# Mutating a minibinder against a DinB-like domain-containing protein

The target was a DinB-like domain-containing protein from unclassified Chloroflexota.

Target sequence: MHTRDEAWGALDSGFKTFMDTMGQLTEEELTSRPVVGKWSVKDVVAHVWSLMEEAARTVKAWDGRRPWQEGVAFDDEWNERHVREKEALALIAVVDGLTGAHRQLMHLLDVAEDEALAVVAKDPKGEEMPLVDYFYAMAQYYNDHVNDLKAYQDHCLECD

Starting binder sequence: MEDEEEAEIFQLFVRLLFLVYYLRSIAGSSDSERVERIRSSVLDKMKEILEDHPSIFDALFTP

This is the structural model for those sequences.
């Protein structure tokens, strides 16, 4: 079981690294050019924003009795739908949305009692873990998408 | 050459903007000591970017 400080540090570091990685990309890559499949960076941010909003909802419902959410959440159809829902927003609005969702998640971590952080429940995928480990696991969505962006950058050394 | 300079200035502006969003992401945290250390480090980084690229001001405020 991770500590509160480890989960906080992982989320903070993930957000920071995600923002730093995006700062290395061109205007076209940030706004329109596909960098991960069909998604521009804006679409990736919209996707991560949607994940962090769902994480906050999952945290608020963490009661130790049953899966918080049932069904096929977070599949390709779910991901694409939430990206499309944010398609009309400008880049900065999507970045602001992610930032707000991230702050809410960090706030929930800050105010959670130690006893609450130890409560074991099933996450949306049905995996059992204490709440603090769920916070830690959400940091990996930043890292996964940083890896996607870096893989794009490495591949596109040939694109010049 | 002017197009390359515009792209560089855009990139630096975006880096600065995303550092501002990072500062916003930690605002209001209960651990004020950790937050202040991070804030100070980010502000130092922003100063470095501006000092290393004084042309940002020239591009923004000259035609």
């Amino acid at each position: 079981m991770h500590t509160r400080d480890e989960a906080w540090g992982a989320l903070d570091s993930g957000f920071k690294t995600f923002m730093d990685t995006m700062g290395q990309l061109t205007e076209e890559e940030l706004t329109s050019r596909p960098v991960v499949g069909k998604w521009s960076v804006k679409d990736v941010v919209a996707h991560v924003w949607s994940l962090m909003e769902e994480a906050a909802r999952t945290v608020k419902a963490w009661d130790g009795r049953r899966p918080w959410q049932e069904g096929v959440a977070f599949d390709d159809e779910w991901n694409e739908r939430h990206v499309r829902e944010k398609e009309a927003l400008a880049l900065i609005a999507v970045v602001d949305g992610l930032t707000g969702a991230h702050r809410q998640l960090m706030h929930l971590l800050d105010v959670a009692e130690d006893e609450a952080l130890a409560v074991v429940a099933k996450d949306p995928k049905g995996e059992e873990m204490p709440l603090v480990d769920y916070f830690y696991a959400m940091a990996q969505y930043y890292n996964d998408h940083v890896n996607d962006l870096k893989a794009y950058q490495d591949h596109c050394l040939e694109c010049d | 050459m002017e197009d390359e300079e515009e792209a560089e200035i855009f990139q630096l502006f975006v880096r600065l903007l995303f550092l501002v969003y990072y500062l916003r992401s930690i605002a209001g945290s209960s651990d004020s000591e950790r937050v202040e250390r991070i804030r100070s480090s980010v502000l130092d980084k922003m100063k470095e970017i501006l000092e290393d690229h004084p042309s940002i001001f020239d591009a923004l405020f000259t035609p």

All structures and changes in binding described here were computed, not measured.

## Variant 1: R24G

The model indicated that R24G greatly weakened the interface. R24, on the binder's first helix, had formed a salt bridge with target D96 and a backbone hydrogen bond to target R103. With glycine there, the binder could not be placed reliably, so there were no new contacts to inspect. Loss of the charge pair may have contributed, as may glycine's low helix propensity. The starting design remained the baseline.

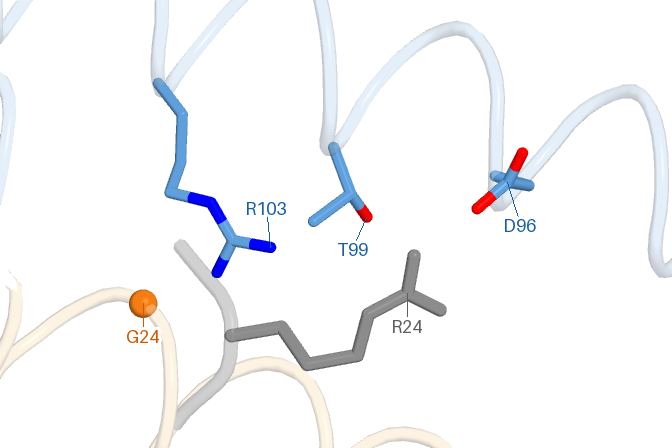
R24G, with the old side chain in gray, the new residue in orange and target D96, T99 and R103 in blue. Only one of the repeated predictions is pictured each time, with dashes for its possible hydrogen bonds; a bond that most other predictions lack is treated as absent in the text.

## Variant 2: Q11K

Predicted binding deteriorated after Q11K. The glutamine, also on the first helix, had hydrogen-bonded to the backbone of target L25, whereas lysine simply lay against target L25 and T26. That packing was probably a poor exchange for a bond to the main chain, and Q11 was kept.

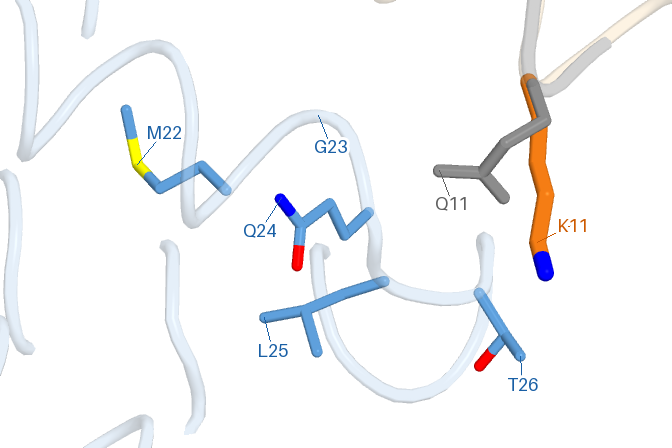
Q11K beside target residues M22 through T26.

## Variant 3: R15Q and S29H

Taken together, R15Q and S29H seemed to help binding in the model. Binder Q15 still rested on target G23, as the arginine had, and added a hydrogen bond to its backbone. In the loop after the first helix, S29H traded a hydrogen bond with target D110 for packing against target W8.

The changes reached further. On the binder's third helix, L60 gained a main-chain hydrogen bond with target I92, and F61 settled against the same residue. Binder A27, S30 and R34 lost their polar links to target R103, D110 and D5, respectively. Neither mutation could be credited alone, and both entered the baseline.

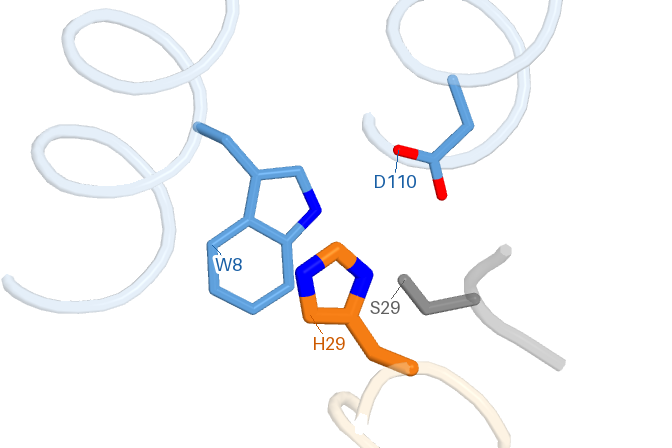
S29H with target W8 and D110.

## Variant 4: R24Y and L60I

The computed verdict on R24Y with L60I was that the pair hurt binding. Tyrosine lay against target T99 and R103 and made a backbone hydrogen bond to the latter, but it could not replace the salt bridge to target D96. Binder I60 and F61 both lost hold of target I92. New contacts from binder I26 and R34 to target W8, and a restored salt bridge from R34 to target D5, apparently did not compensate. Either mutation could have been responsible, and neither was kept.

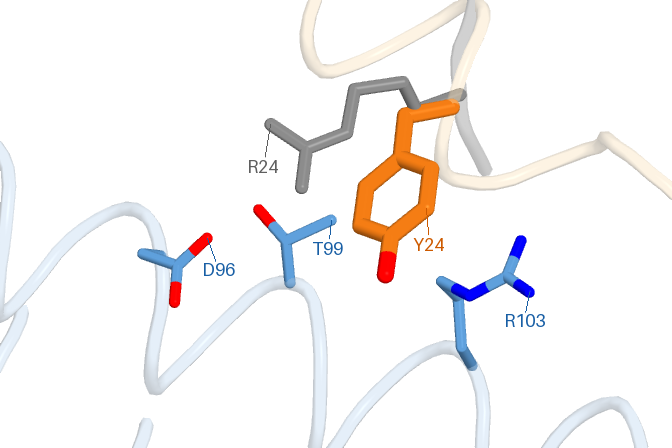
R24Y with target D96, T99 and R103.

## Variant 5: Y22E

After Y22E, the binder was expected to show a large loss in affinity relative to the baseline. This first-helix tyrosine had hydrogen-bonded to target D12 while packing across D12, F15 and K16. Glutamate contacted target K16 and M19 and brought its negative charge close to target D20. The likely cost was a lost ring and hydrogen bond, compounded by repulsion. Y22 stayed.

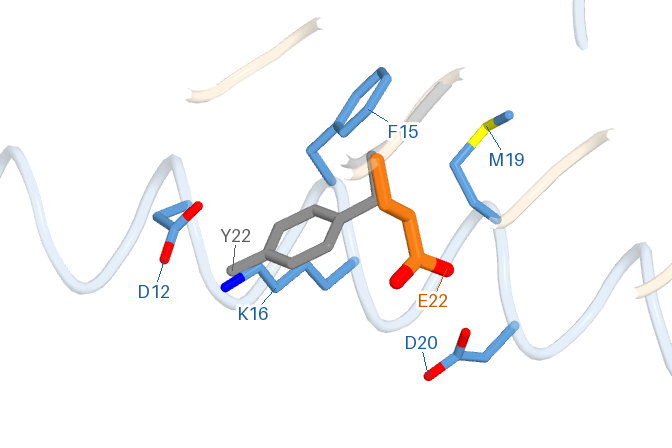
Y22E among target D12, F15, K16, M19 and D20.

## Variant 6: F10N and Q11L

According to the model, F10N with Q11L severely weakened the interface. The ring of binder F10 had rested on target E27 and L30, but the smaller, polar asparagine only grazed E27. Binder Q11 had been hydrogen-bonding to the backbone of target G23 and L25, which a leucine side chain cannot do, and L11 hardly reached that stretch. Both losses were plausible causes, and the pair was discarded.

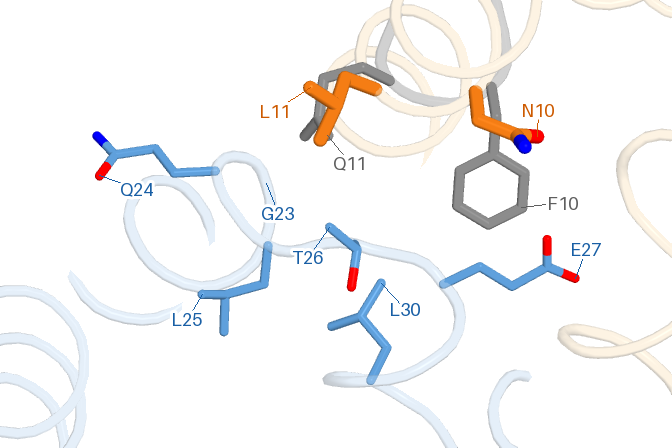
F10N and Q11L beside target G23 through E27 and L30.

## Variant 7: Q15A and F61Y

Modelled binding remained comparable after Q15A and F61Y. Alanine gave up the hydrogen bond to target G23 and retained only a glancing contact. Tyrosine sat on target I92 as phenylalanine had, although binder L60 lost its main-chain bond to that residue. Neither hydrogen bond therefore looked essential. The baseline was unchanged.

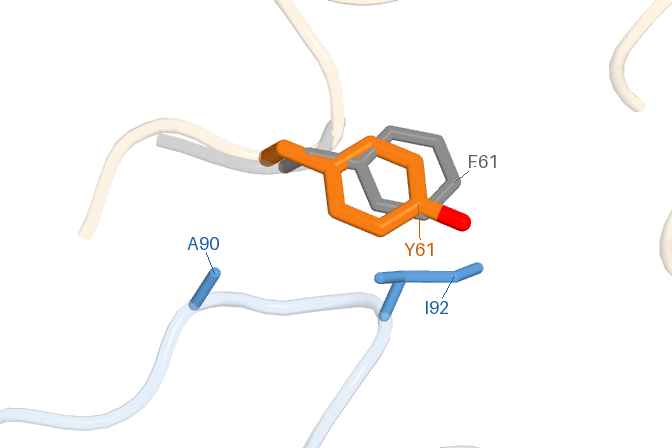
F61Y with target A90 and I92.

## Variant 8: R24L

In the prediction, R24L seemed to hurt binding badly. Leucine suits a helix but has no charge to offer target D96, and no dependable bound arrangement emerged. Alongside the glycine and tyrosine variants, this suggested that the binder at this stage relied on the arginine side chain for more than helix stability. R24 was retained.

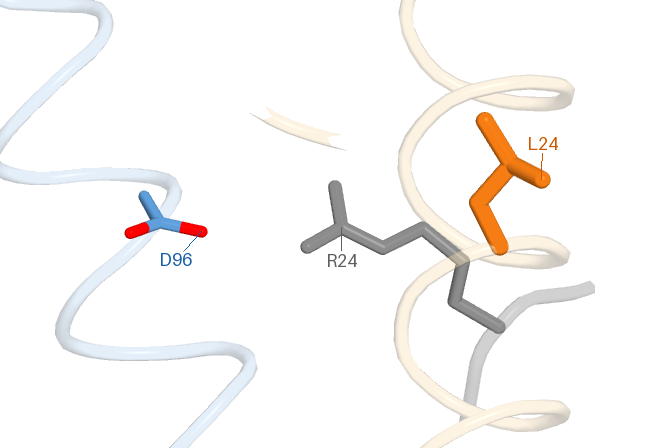
R24L with target D96.

## Variant 9: Q15H

The calculation suggested that Q15H mattered little for binding. Histidine preserved both the packing against target G23 and the hydrogen bond to its backbone, and it also reached target Q24. The extra contact brought no evident benefit at what looked like a tolerant position, so Q15 stayed.

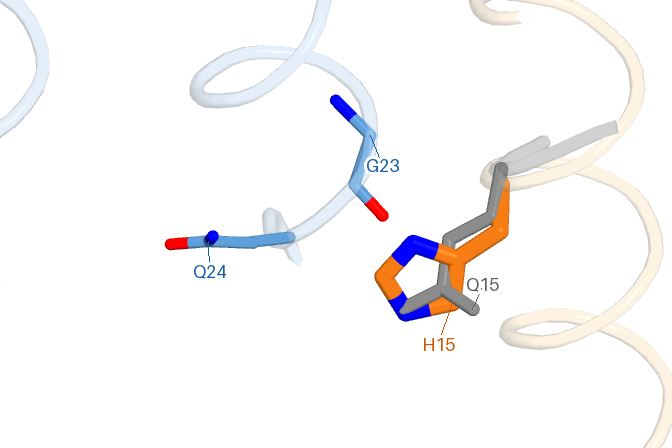
Q15H beside target G23 and Q24.

## Variant 10: Y21L and S25T

With Y21L and S25T, predicted affinity was on a par with the baseline. Binder Y21 had spanned target I92, V95, D96 and T99, whereas leucine leaned on target M19. One helical turn along, threonine kept serine's contact with target F15 and added target H102 and R103.

The binder's third helix let go of target I92, while binder I26 and H29 made new contacts with target W8. Gains may have offset losses, or the tyrosine may have contributed less than its footprint implied. Neither mutation was carried forward.

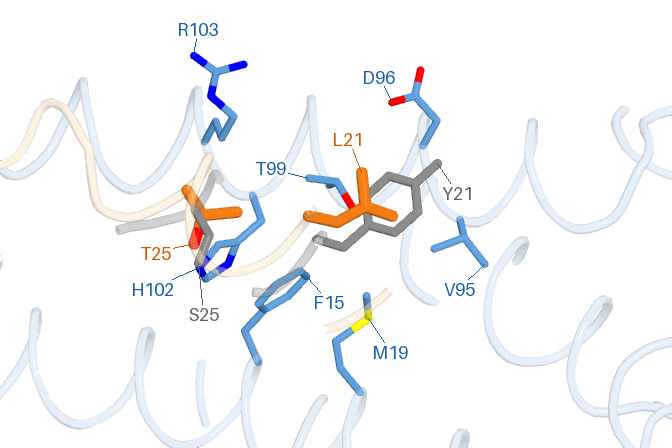
Y21L and S25T with target F15, M19, V95, D96, T99, H102 and R103.

## Variant 11: S25F

The model had S25F weakening the interface sharply. The serine had sat against target F15, but phenylalanine lay among target W8, H102, R103 and M106. Far back along the helix, binder Q11 switched a hydrogen bond from the backbone of target G23 to that of Q24. The bulky ring may have shifted the seating of the whole helix, which would explain why broader contact did not help. S25 was kept.

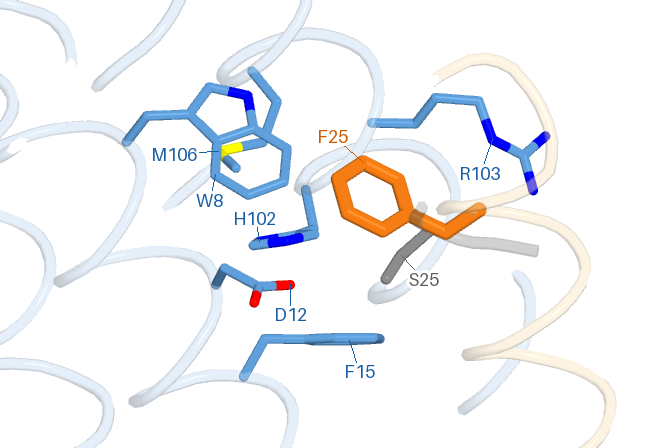
S25F among target W8, D12, F15, H102, R103 and M106.

## Variant 12: E2R

Computed binding improved after E2R. The glutamate, in the binder's N-terminal loop, had made no lasting contact with the target. Arginine lay against target E27 and formed a salt bridge with it. Reversing the charge apparently put an idle position to use, with a side chain long enough to reach an acidic partner. E2R joined R15Q and S29H in the baseline.

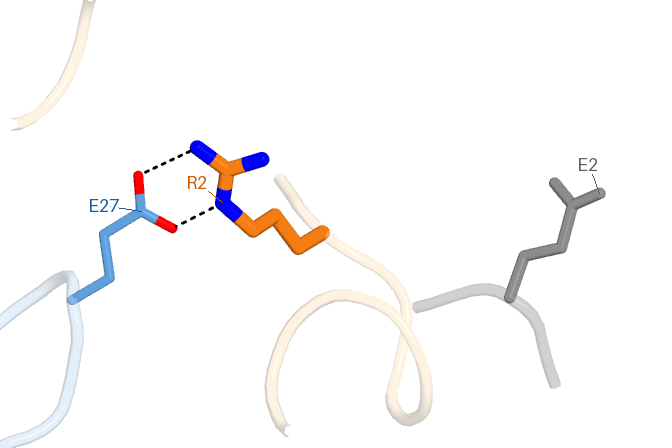
E2R with target E27, the old binder superimposed on the new pose.

## Variant 13: S25T and P63G

S25T with P63G looked neutral for predicted binding. Threonine again added target H102 and R103 to the contact with F15, while binder R24 stopped packing against R103. At the binder's C-terminus, glycine lost the contact that proline had made with target A90. These exchanges appeared to amount to little, and the baseline stood.

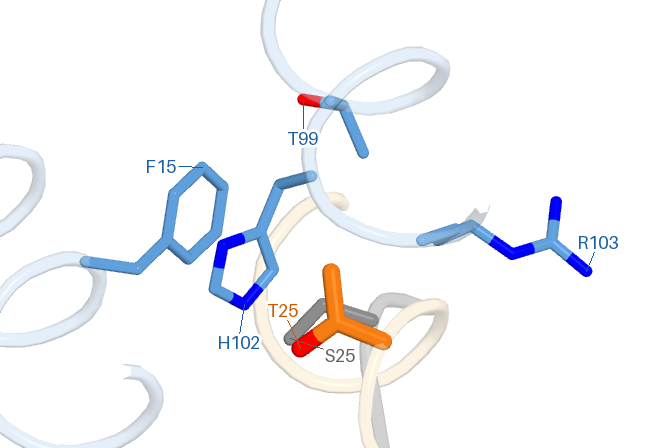
S25T with target F15, T99, H102 and R103.

## Variant 14: L60V and T62I

The prediction for L60V with T62I was that they hurt binding considerably. Binder L60 had only brushed target A90, L91 and I92, and binder T62 had brushed A90. Neither replacement held a stable contact, and at the other end of the binder chain R2 stopped packing against target E27.

Such light contacts did not explain so large a loss. Beta-branched residues may have disturbed the third helix and its tail, but that was conjecture. Both mutations were dropped.

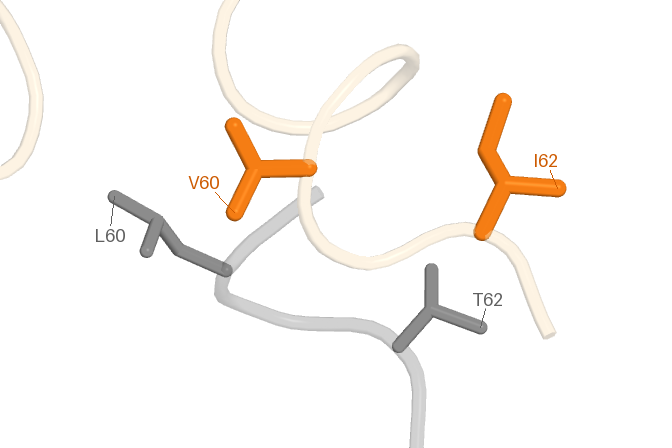
L60V and T62I, with the old binder superimposed on the new pose and no target residue near enough to draw.

## Variant 15: V14T

After V14T, the expected affinity fell far below that of the baseline. This first-helix valine had packed against target L30, whereas threonine only skimmed L30 and G23. Binder R2 also lost its salt bridge and packing with target E27. Valine and threonine are nearly the same shape, so the probable cause was a hydroxyl replacing a methyl at a hydrophobic contact. V14 stayed.

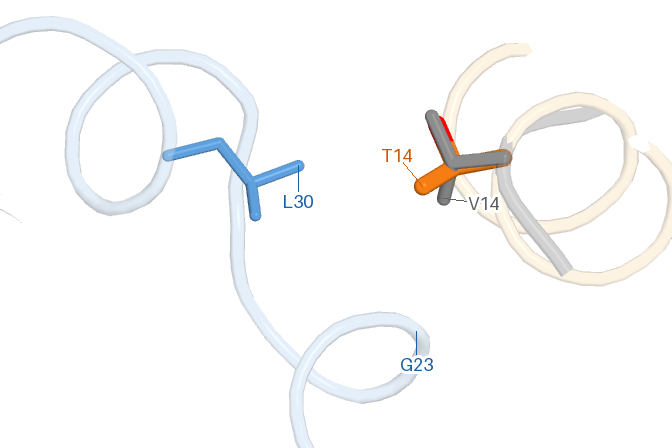
V14T with target G23 and L30.

## Variant 16: Q11K and S25T

In the model, Q11K with S25T left the interface about as strong as before. Lysine lost glutamine's hydrogen bonds to the backbone of target G23 and L25 but made its own to that of Q24. Threonine contacted target F15, H102 and R103, as it had previously.

Keeping a bond to the main chain might explain why lysine fared better than in variant 2. However, E2R and S25T were now present too, so the cause could not be isolated. The pair was not adopted.

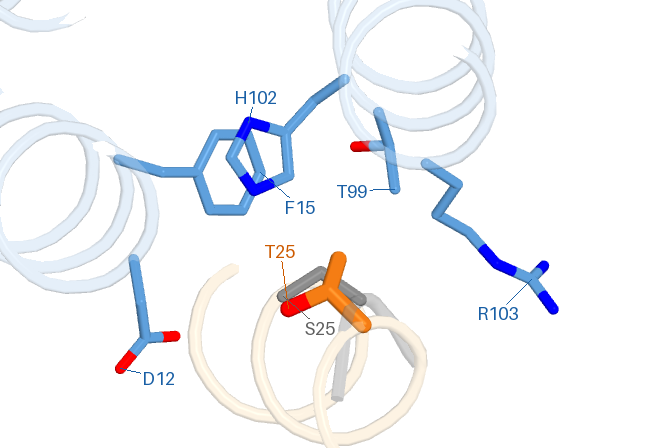
S25T with target D12, F15, T99, H102 and R103.

## Variant 17: R24G

Predicted binding remained comparable when R24G was made on this baseline. The salt bridge to target D96 and the backbone hydrogen bond to target R103 disappeared, leaving only a faint contact with R103.

The same mutation had been very damaging in the starting design. Some combination of R15Q, S29H and E2R had apparently reduced the dependence on binder R24. The added salt bridge from R2 was a reasonable candidate, since R24L had still been costly before it appeared, though leucine and glycine are not equivalent tests. The baseline kept R24.

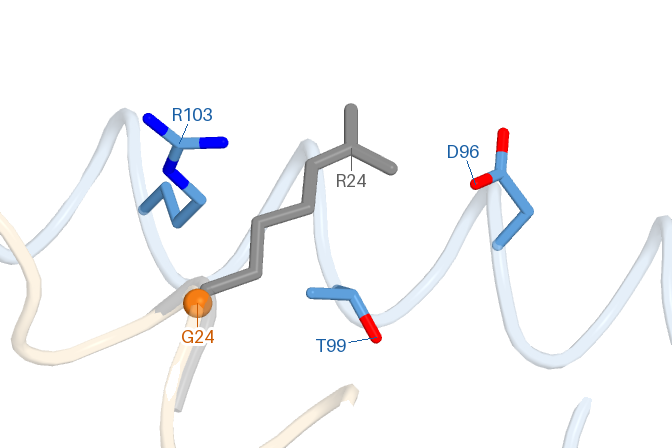
R24G with target D96, T99 and R103.

## Variant 18: S25T

On its own, S25T seemed neutral for modelled binding. Threonine extended the contact from target F15 to H102 and R103, and binder Q15 and H29 gained hydrogen bonds to target G23 and W8, respectively. Binder R24 again ceased to pack against target R103. The site evidently had room for an extra methyl without rewarding it, and serine was retained.

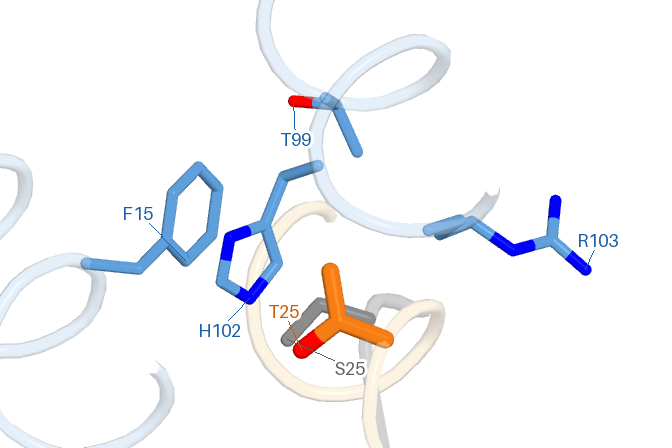
S25T beside target F15, T99, H102 and R103.

## The resulting design

The best design was variant 12, carrying E2R, R15Q and S29H. It was predicted to bind far better than the starting design, and its interface was modelled with confidence.

Final binder sequence: MRDEEEAEIFQLFVQLLFLVYYLRSIAGHSDSERVERIRSSVLDKMKEILEDHPSIFDALFTP

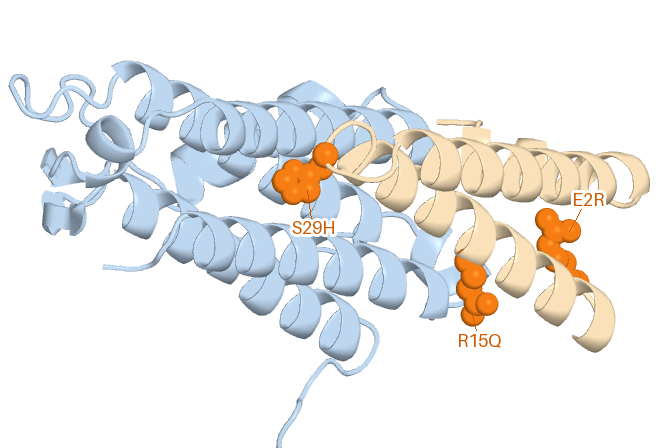
The whole final complex, with the target in pale blue, the binder in pale orange and the side chains that differ from the start as orange spheres.

## What this target wants from a binder

The predictions favored a long helix presenting hydrophobic and aromatic side chains, with polar contacts around them. The clearest cases were a nonpolar valine at binder position 14, against target L30, and a tyrosine at position 22, against target D12, F15 and K16. Binder F10 probably belonged with them, although it was changed only alongside Q11. Binder L17 and F18 also covered hydrophobic target surface but were never varied, while Y21 could give way to leucine in the company of S25T.

Among the polar positions, the models favored arginine at binder position 2 to pair with target E27, a donor at 11 that reached the target backbone around G23 to L25, and a small residue at 25. Arginine at 24, facing target D96, was the safest choice, though glycine was tolerated in the final design. Binder Q15 and H29 helped as a pair. Position 15 accepted other residues, and in the final model H29 lay against target W8 and hydrogen-bonded to target D110.

The predictions argued against a polar residue at binder position 14, an acid at 22 near target D20, and a bulky ring at 25. They also disfavored removing the ring at 10 together with the donor at 11, and combining L60V with T62I, even though those last positions made little contact with the target.